Q: The target is proline iminopeptidase from Bacillota: MNCIFVHGLGQNAASWQRIIDYIETGSHQIASPDLFLSLEEGKVDYHHLYQRFYDYCERLKGPVHLCGLSLGAILSLNYAIDRPEKVQSLILINAQYKMPRFLLSLQNVVFRMLPSPVFQKMGLPKKDVIQLTTSMKQLDFSRELADISCPTLILCGEKDKPNKKAAEQLSSLINGASLKIIRKAGHEANTDNPKELAEIINDFWNTSVSYPSKHESV

The starting design is a 70-residue minibinder: MRRRIKAALAREGLLEELEHYERHPGDGPLSGPSDLEIVRETLDYLRRPDDDDDDVEDDFAFARILLELQ

Folding the sequences together gives this model.
Amino acid sequence: MNCIFVHGLGQNAASWQRIIDYIETGSHQIASPDLFLSLEEGKVDYHHLYQRFYDYCERLKGPVHLCGLSLGAILSLNYAIDRPEKVQSLILINAQYKMPRFLLSLQNVVFRMLPSPVFQKMGLPKKDVIQLTTSMKQLDFSRELADISCPTLILCGEKDKPNKKAAEQLSSLINGASLKIIRKAGHEANTDNPKELAEIINDFWNTSVSYPSKHESV
Amino acid sequence: MRRRIKAALAREGLLEELEHYERHPGDGPLSGPSDLEIVRETLDYLRRPDDDDDDVEDDFAFARILLELQ
């Protein structure tokens, strides 16, 4: 199984390490791409980031199981809509599916005014953070959620109050999706409670993954 | 810093909308309690005194809250 962990803004591939340490490694091929590594100058916007993620997933042979957090959840959701036959299961952690345009206009003004040192802890230069977040303002997957056909698990950190409504909506709008709350976790659930999150992921993949049937010879 | 941010938001008409939605959360483009919480956090940040060495850490904490939108 190609199991892909997709980090959010302010994180990197290493942010999944505690989860990976708890994952049952039987038939799993686990990867955690670094979304921001080796980005070309001037190409840190959502469109180019999604295209890189799309191409990464297309190079993998066979179906993928996606587990995305925040920005990584948005990328995973987008790919599951675009390539439903390629995505065998979907886990969305602290995800939005329709960007709140008013609040992103607010964010844009604030981010332009804040000094560059504030952004050093986010893993990207200020210019790149602003380009990425601004480019996301028009994202809205509301009309495509019904097109997702794979087993889907929606997760929200207990303390991640701003994303709880979106998690409830995702679980009701995606056919067959279930919702679980991660205890003691905020927005960065993969570092806040990695043990419980990994247990939930293991259980979901063990119960929702079909093994390929053997085909009869011609 | 906060005064400059407040002035920039006022020039965009966003400050008046923030204060309106704080008082009347049903009147605007807010999609529920989650968005209102961001409005309140923003106004709390803007209303803090503009003094001493804590500003950079407060700025980072506020920026982190806004990043939850992604």

Where do they meet?

A: The target offers a largely hydrophobic helical surface, including F102, L106, V110 and M113, beside loops bearing S70, D160 and H187. The binder engages it with four helices and its terminal Q70. All structures and binding outcomes here are computational estimates, not measurements.

Q: Binder E68 sits by target D160, P162 and H187, while binder Q70 hydrogen-bonds to target Q107. Is the E68->Y/Q70->L variant a stronger binder?

A: No, it is predicted to be weaker. Both positions keep their backbone hydrogen bonds, but contact with target P162 and the bond to Q107 disappear. Leucine's lack of a polar side chain may contribute.

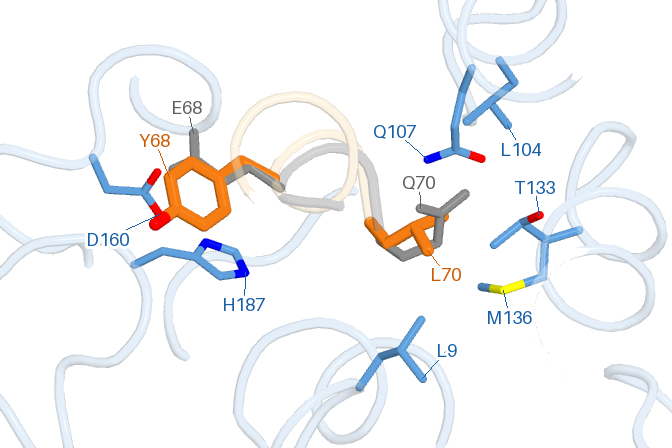
E68->Y/Q70->L near target Q107, D160 and H187, with old side chains gray, new ones orange and target residues blue. Dashes in these pictures mark polar contacts in a single prediction; only those that persist from model to model count as bonds in the text.

Q: Binder R4 touches target M113, E12 grazes target V109, and Y21 leans on target F102. What's R4->A/E12->F/Y21->L likely to do to binding?

A: Diminish it greatly, the prediction says. Phenylalanine reaches V109 and leucine still meets F102, but alanine hardly reaches M113. Reduced cover there, or losing tyrosine's ring, could be responsible.

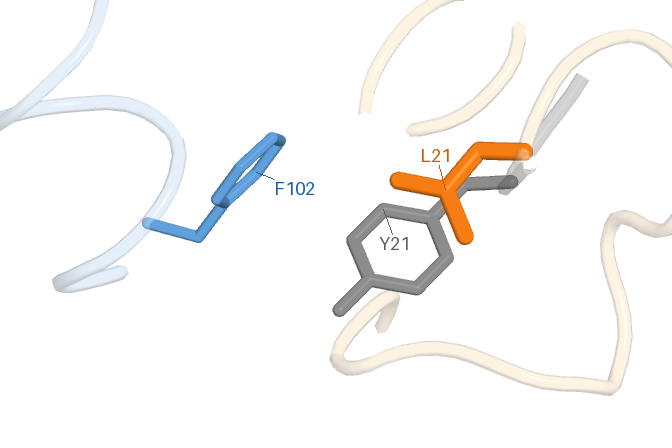
Y21->L beside target F102.

Q: In the first helix, A8 touches target M113, and L9 meets target L106 and V109. What happens to affinity with A8->I/L9->T?

A: Predicted affinity falls sharply. No reliable bound arrangement emerges, so the new contacts are unknown. Both replacements branch near the backbone, which might unsettle the helix or its fit.

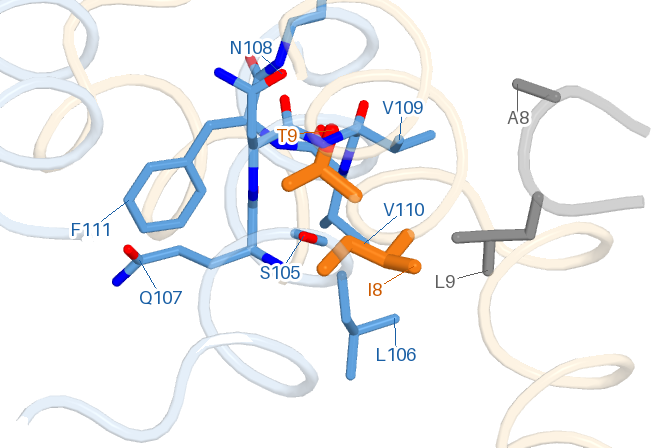
A8->I/L9->T laid onto the earlier design's pose, near target L106, V109 and V110.

Q: Binder L18 lies against target F102 and L106, and E68 neighbors target D160. Would L18->K/E68->V be worth keeping?

A: No, predicted binding declines steeply. Valine preserves contact with target P162 and H187, but lysine finds no stable partner. A charge probably suits the hydrophobic F102 patch poorly.

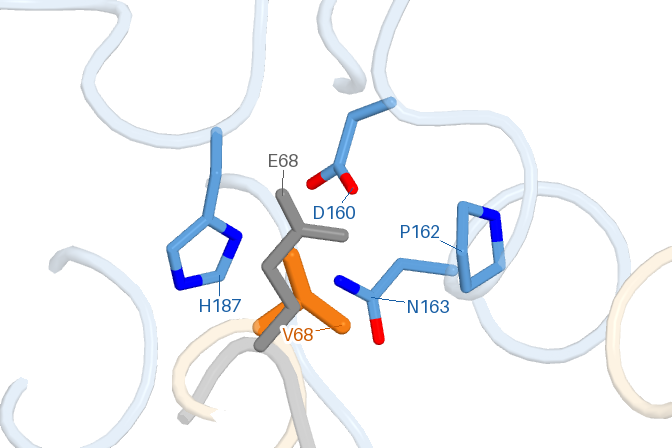
E68->V among target D160, P162, N163 and H187.

Q: Binder E12 and E37 just brush target V109 and K161, respectively. Does E12->N/E37->Q hold on more tightly?

A: Seemingly not; its modelled grip loosens. Both replacements touch those partners more fully, so the contacts don't explain the decline.

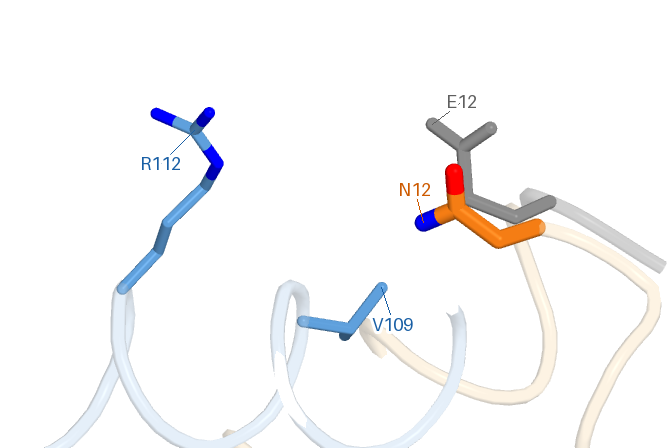
E12->N near target V109 and R112.

Q: Binder F60 covers target V118 and K121, while E68 and Q70 reach target H187 and Q107. Is F60->D/E68->A/Q70->R stronger than the running best, still the starting design?

A: No, weaker by prediction. Aspartate makes no lasting contact, alanine leaves H187, and arginine trades target Q107, T133 and M136 for target L9. Arginine may be too long for glutamine's niche, though its effect isn't isolated.

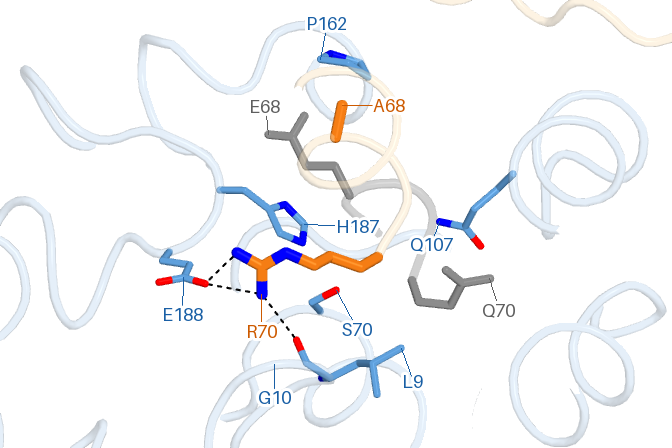
E68->A/Q70->R near target L9, Q107, P162 and H187.

Q: Binder S34 hydrogen-bonds to the target backbone at K161 and P162, I38 touches target L103 and P162, and F60 covers target V118. What's S34->M/I38->V/F60->W likely to do?

A: It is expected to diminish binding. Methionine moves to target F102, valine scarcely reaches its partners, and tryptophan has no settled contact. Losing serine's hydrogen bonds and isoleucine's reach plausibly loosens the third helix's hold.

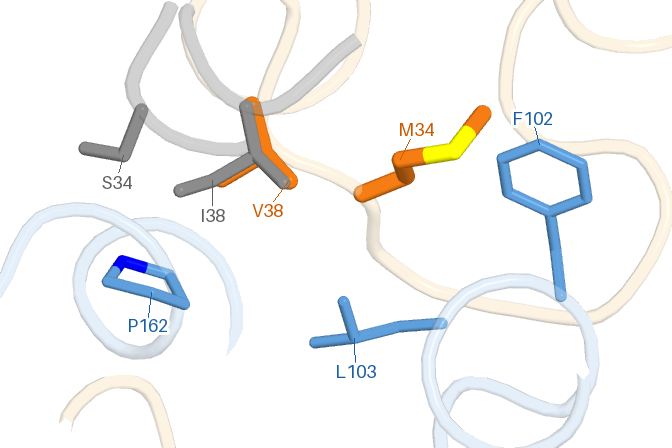
S34->M/I38->V near target F102, L103 and P162, with the old binder laid onto the new pose.

Q: Binder E12 grazes target V109, L14 touches target F102 and S105, and L30 also meets F102. What happens with E12->D/L14->F/L30->V?

A: Predicted affinity holds steady. Aspartate and valine keep similar contacts, while phenylalanine adds target L106 and V109. Binder L18 loses F102, however, perhaps offsetting that gain.

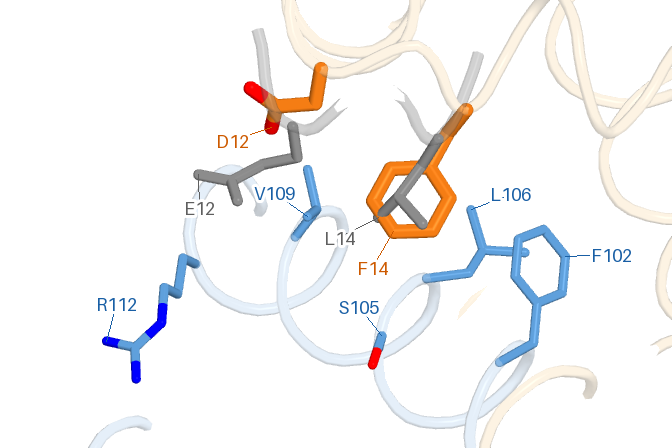
E12->D/L14->F near target F102, S105, L106 and V109.

Q: Binder loop residues P29 and L30 both rest on target F102. Would P29->D/L30->R be worth adopting?

A: Not especially; computed binding barely changes. Aspartate lets go and arginine only skims F102, suggesting these loop contacts are dispensable.

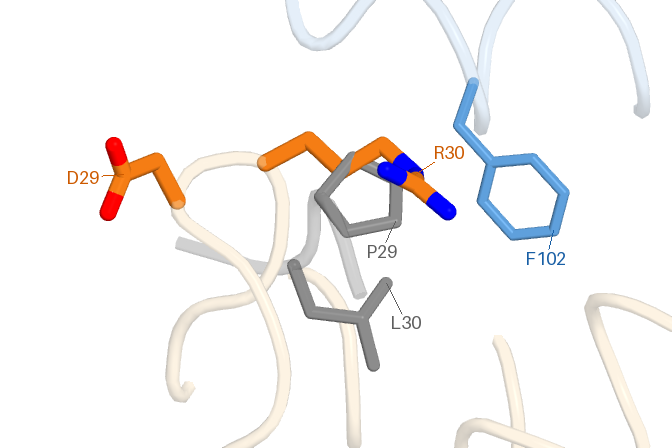
P29->D/L30->R beside target F102.

Q: Binder S34 bonds to the target backbone, and L69 nestles against target L103 and L104. Does S34->Q/L69->F hold on more tightly?

A: Seemingly not; its predicted grip loosens. Phenylalanine adds target Q96, P100 and P162, but glutamine touches target K161 without serine's hydrogen bonds. Those bonds may matter more than extra packing.

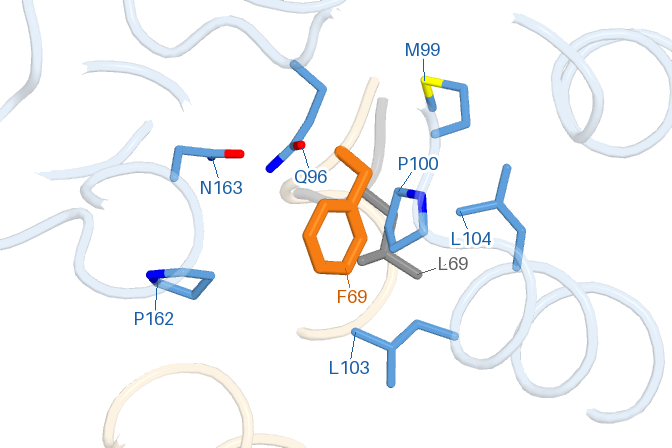
L69->F among target Q96, P100, L103, L104 and P162.

Q: Binder D59 touches target L114, and Q70 bonds to target S70, L71 and Q107. Is D59->L/Q70->I a stronger binder?

A: No, it is modelled as weaker. Leucine stays on L114. Isoleucine gains target L9, M99 and a backbone bond to H187, but forfeits the L71 and Q107 bonds, possibly a poor trade.

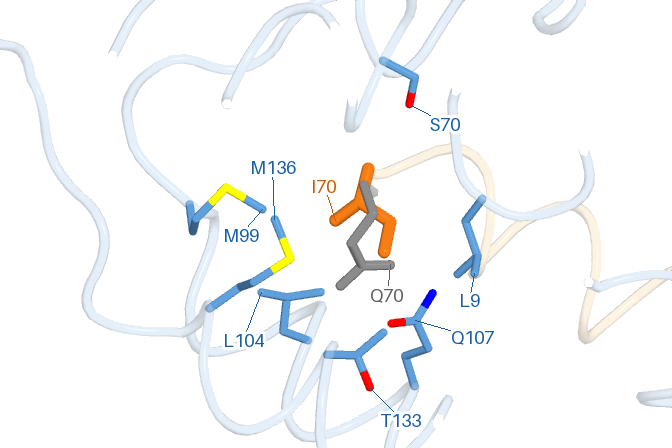
Q70->I among target L9, S70, M99 and Q107.

Q: Binder R64 brushes target M122, and D59 meets target L114. What's D59->L/R64->M likely to do?

A: Diminish binding, according to the prediction. Leucine keeps L114, while methionine finds no consistent partner. In both D59->L designs, binder M1, I5 and S34 lose contacts, hinting that this replacement shifts the binder's seating.

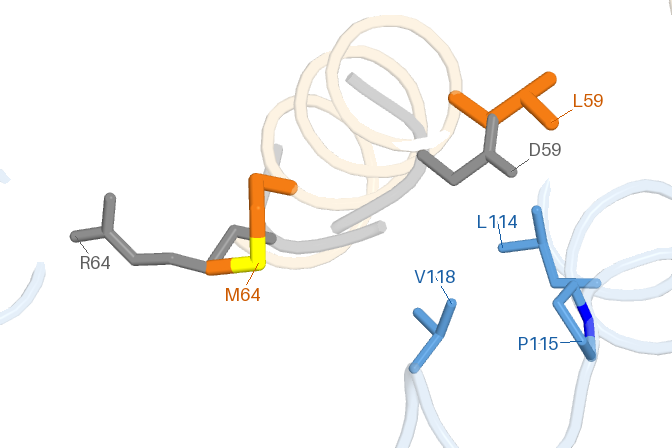
D59->L/R64->M near target L114, P115 and V118.

Q: Binder P29 touches target F102, and F60 covers target V118 and K121. What happens to affinity with P29->S/F60->W?

A: Computed affinity stays about level. Serine releases F102, while tryptophan keeps both partners and adds target M122. The effects may be small or may cancel.

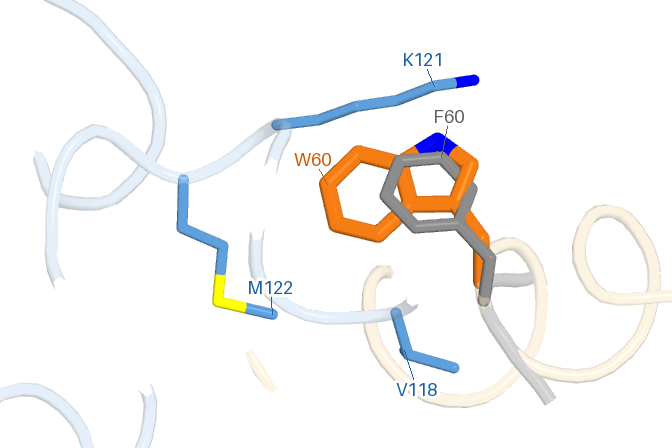
F60->W beside target V118, K121 and M122.

Q: Binder E17 meets target F102, E37 grazes target K161, and A63 lightly touches target F111, L114, V118 and M122. Would E17->L/E37->Q/A63->Q be worth keeping?

A: No, predicted binding declines. Leucine keeps F102 and binder Q37 disengages. Binder Q63 presses against F111, L114 and V118, bonding to V118's backbone, but burying its polar amide there may be costly.

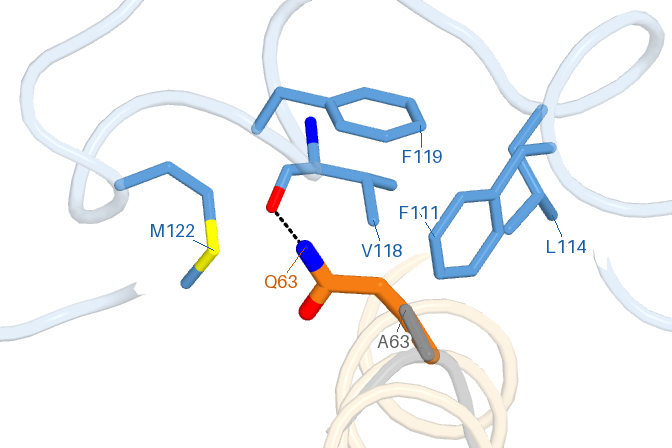
A63->Q among target F111, L114, V118 and M122.

Q: Binder E12 and S31 skim target V109 and K165, respectively, and F60 covers target V118 and K121. Does E12->V/S31->W/F60->M hold on more tightly?

A: Seemingly not; its modelled grip stays similar. Valine remains peripheral, tryptophan meets target F102 as binder P29 leaves it, and methionine keeps only V118. This looks like an even exchange.

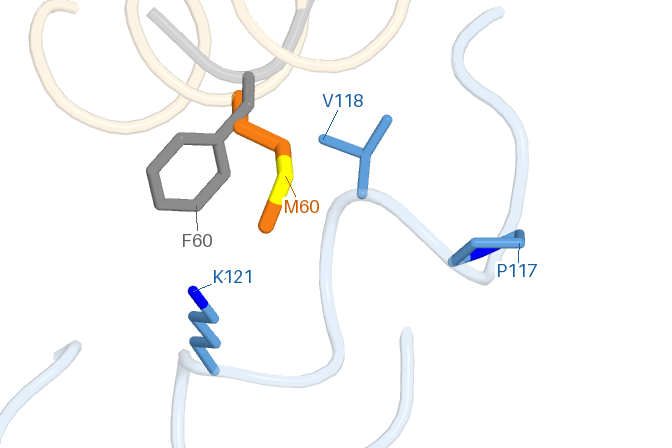
F60->M near target P117, V118 and K121.

Q: Binder L14 touches target F102 and S105, and F60 lies over target V118 and K121. Is L14->I/F60->D stronger than the running best?

A: Yes, it is predicted to be stronger and becomes the running best. Isoleucine adds target L106, while aspartate only grazes V118 and K121. Closer hydrophobic packing and a negative charge near lysine could each help.

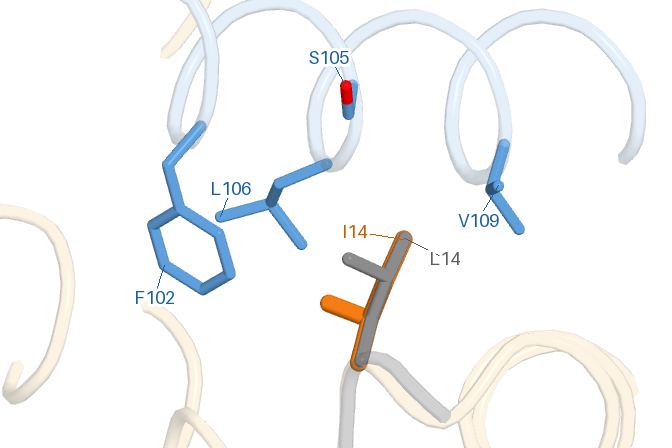
L14->I beside target F102, S105, L106 and V109.

Q: Binder L66 touches target Q107, V110 and F111, with a backbone bond to Q107, and E68 neighbors target D160 and H187. What's L66->Y/E68->Y likely to do?

A: It is expected to diminish binding greatly. Binder Y66 adds target L106 but loses the Q107 bond, Y68 spreads onto target D160 and P162, and binder I5 leaves target V110 and L114. The bulky rings may wedge the interface apart.

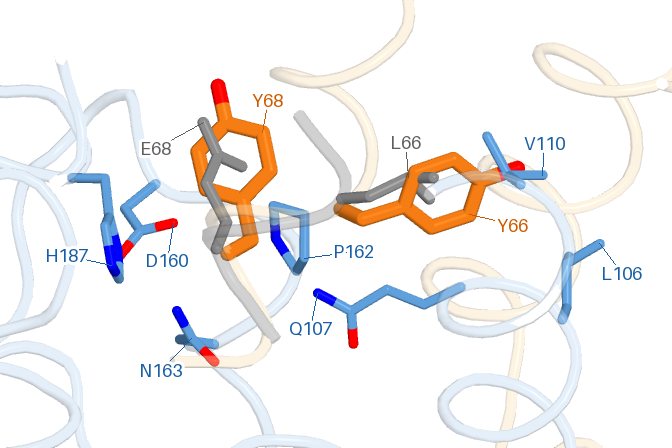
L66->Y/E68->Y near target L106, Q107, V110, D160 and H187.

Q: In the running best, L30 skims target F102, E37 touches target K161, and E68 sits by target D160 and H187. What happens with L30->V/E37->Y/E68->A?

A: Predicted affinity rises, and all three are carried forward. Valine settles on F102, tyrosine spans target K161 and P162, and alanine touches P162 and H187 while keeping the backbone bond to target N163. Relieving repulsion with D160 without adding bulk may help, but E68->A also appears in a design predicted to be weaker, so credit belongs to the combination.

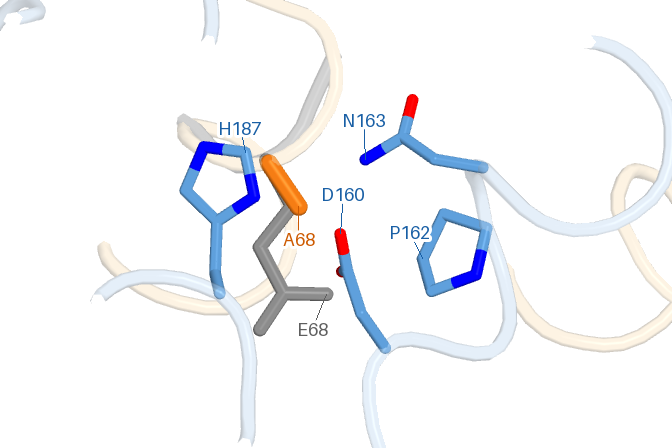
E68->A among target D160, P162, N163 and H187.

Q: Which design is best overall?

A: The one carrying L14->I/L30->V/E37->Y/F60->D/E68->A: MRRRIKAALAREGILEELEHYERHPGDGPVSGPSDLYIVRETLDYLRRPDDDDDDVEDDDAFARILLALQ

It is predicted to bind far better than the start. Its confidently modelled interface includes salt bridges from binder D35, D60 and R64 to target K165, K121 and E188, respectively.

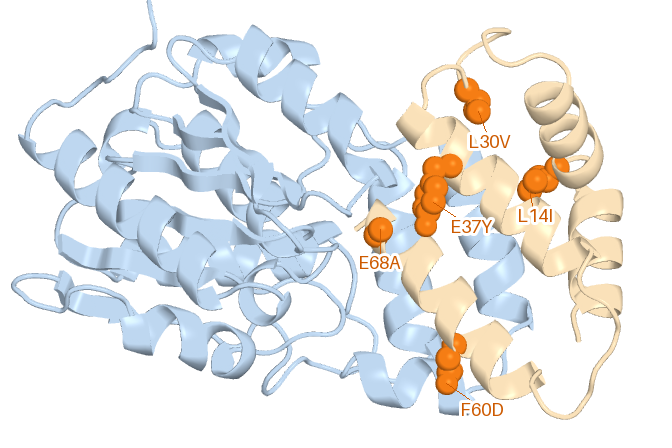
The final complex, with the target pale blue, the binder pale orange and side chains that differ from the start as orange spheres.

Q: What does this target want from a binder?

A: The predictions favor hydrophobic cover for its helical surface, supplied by binder I5, L9, I14, L18, Y21, I38, L66, L67 and L69. They also favor specific polar anchors: serine at 34 for the target backbone and glutamine at 70 for target Q107. In combination, they prefer valine at binder position 30, tyrosine at 37, aspartate at 60 and a small, uncharged alanine at 68. The binder's loop at 29 to 31 appears tolerant.

Because replacements always come in groups, the cautions are inferences. The predictions discourage branching near the backbone at binder positions 8 and 9, lysine at 18, longer side chains at 34 or 63, aromatic rings at 66, 68 or 69, and giving up hydrogen bonds for extra contact.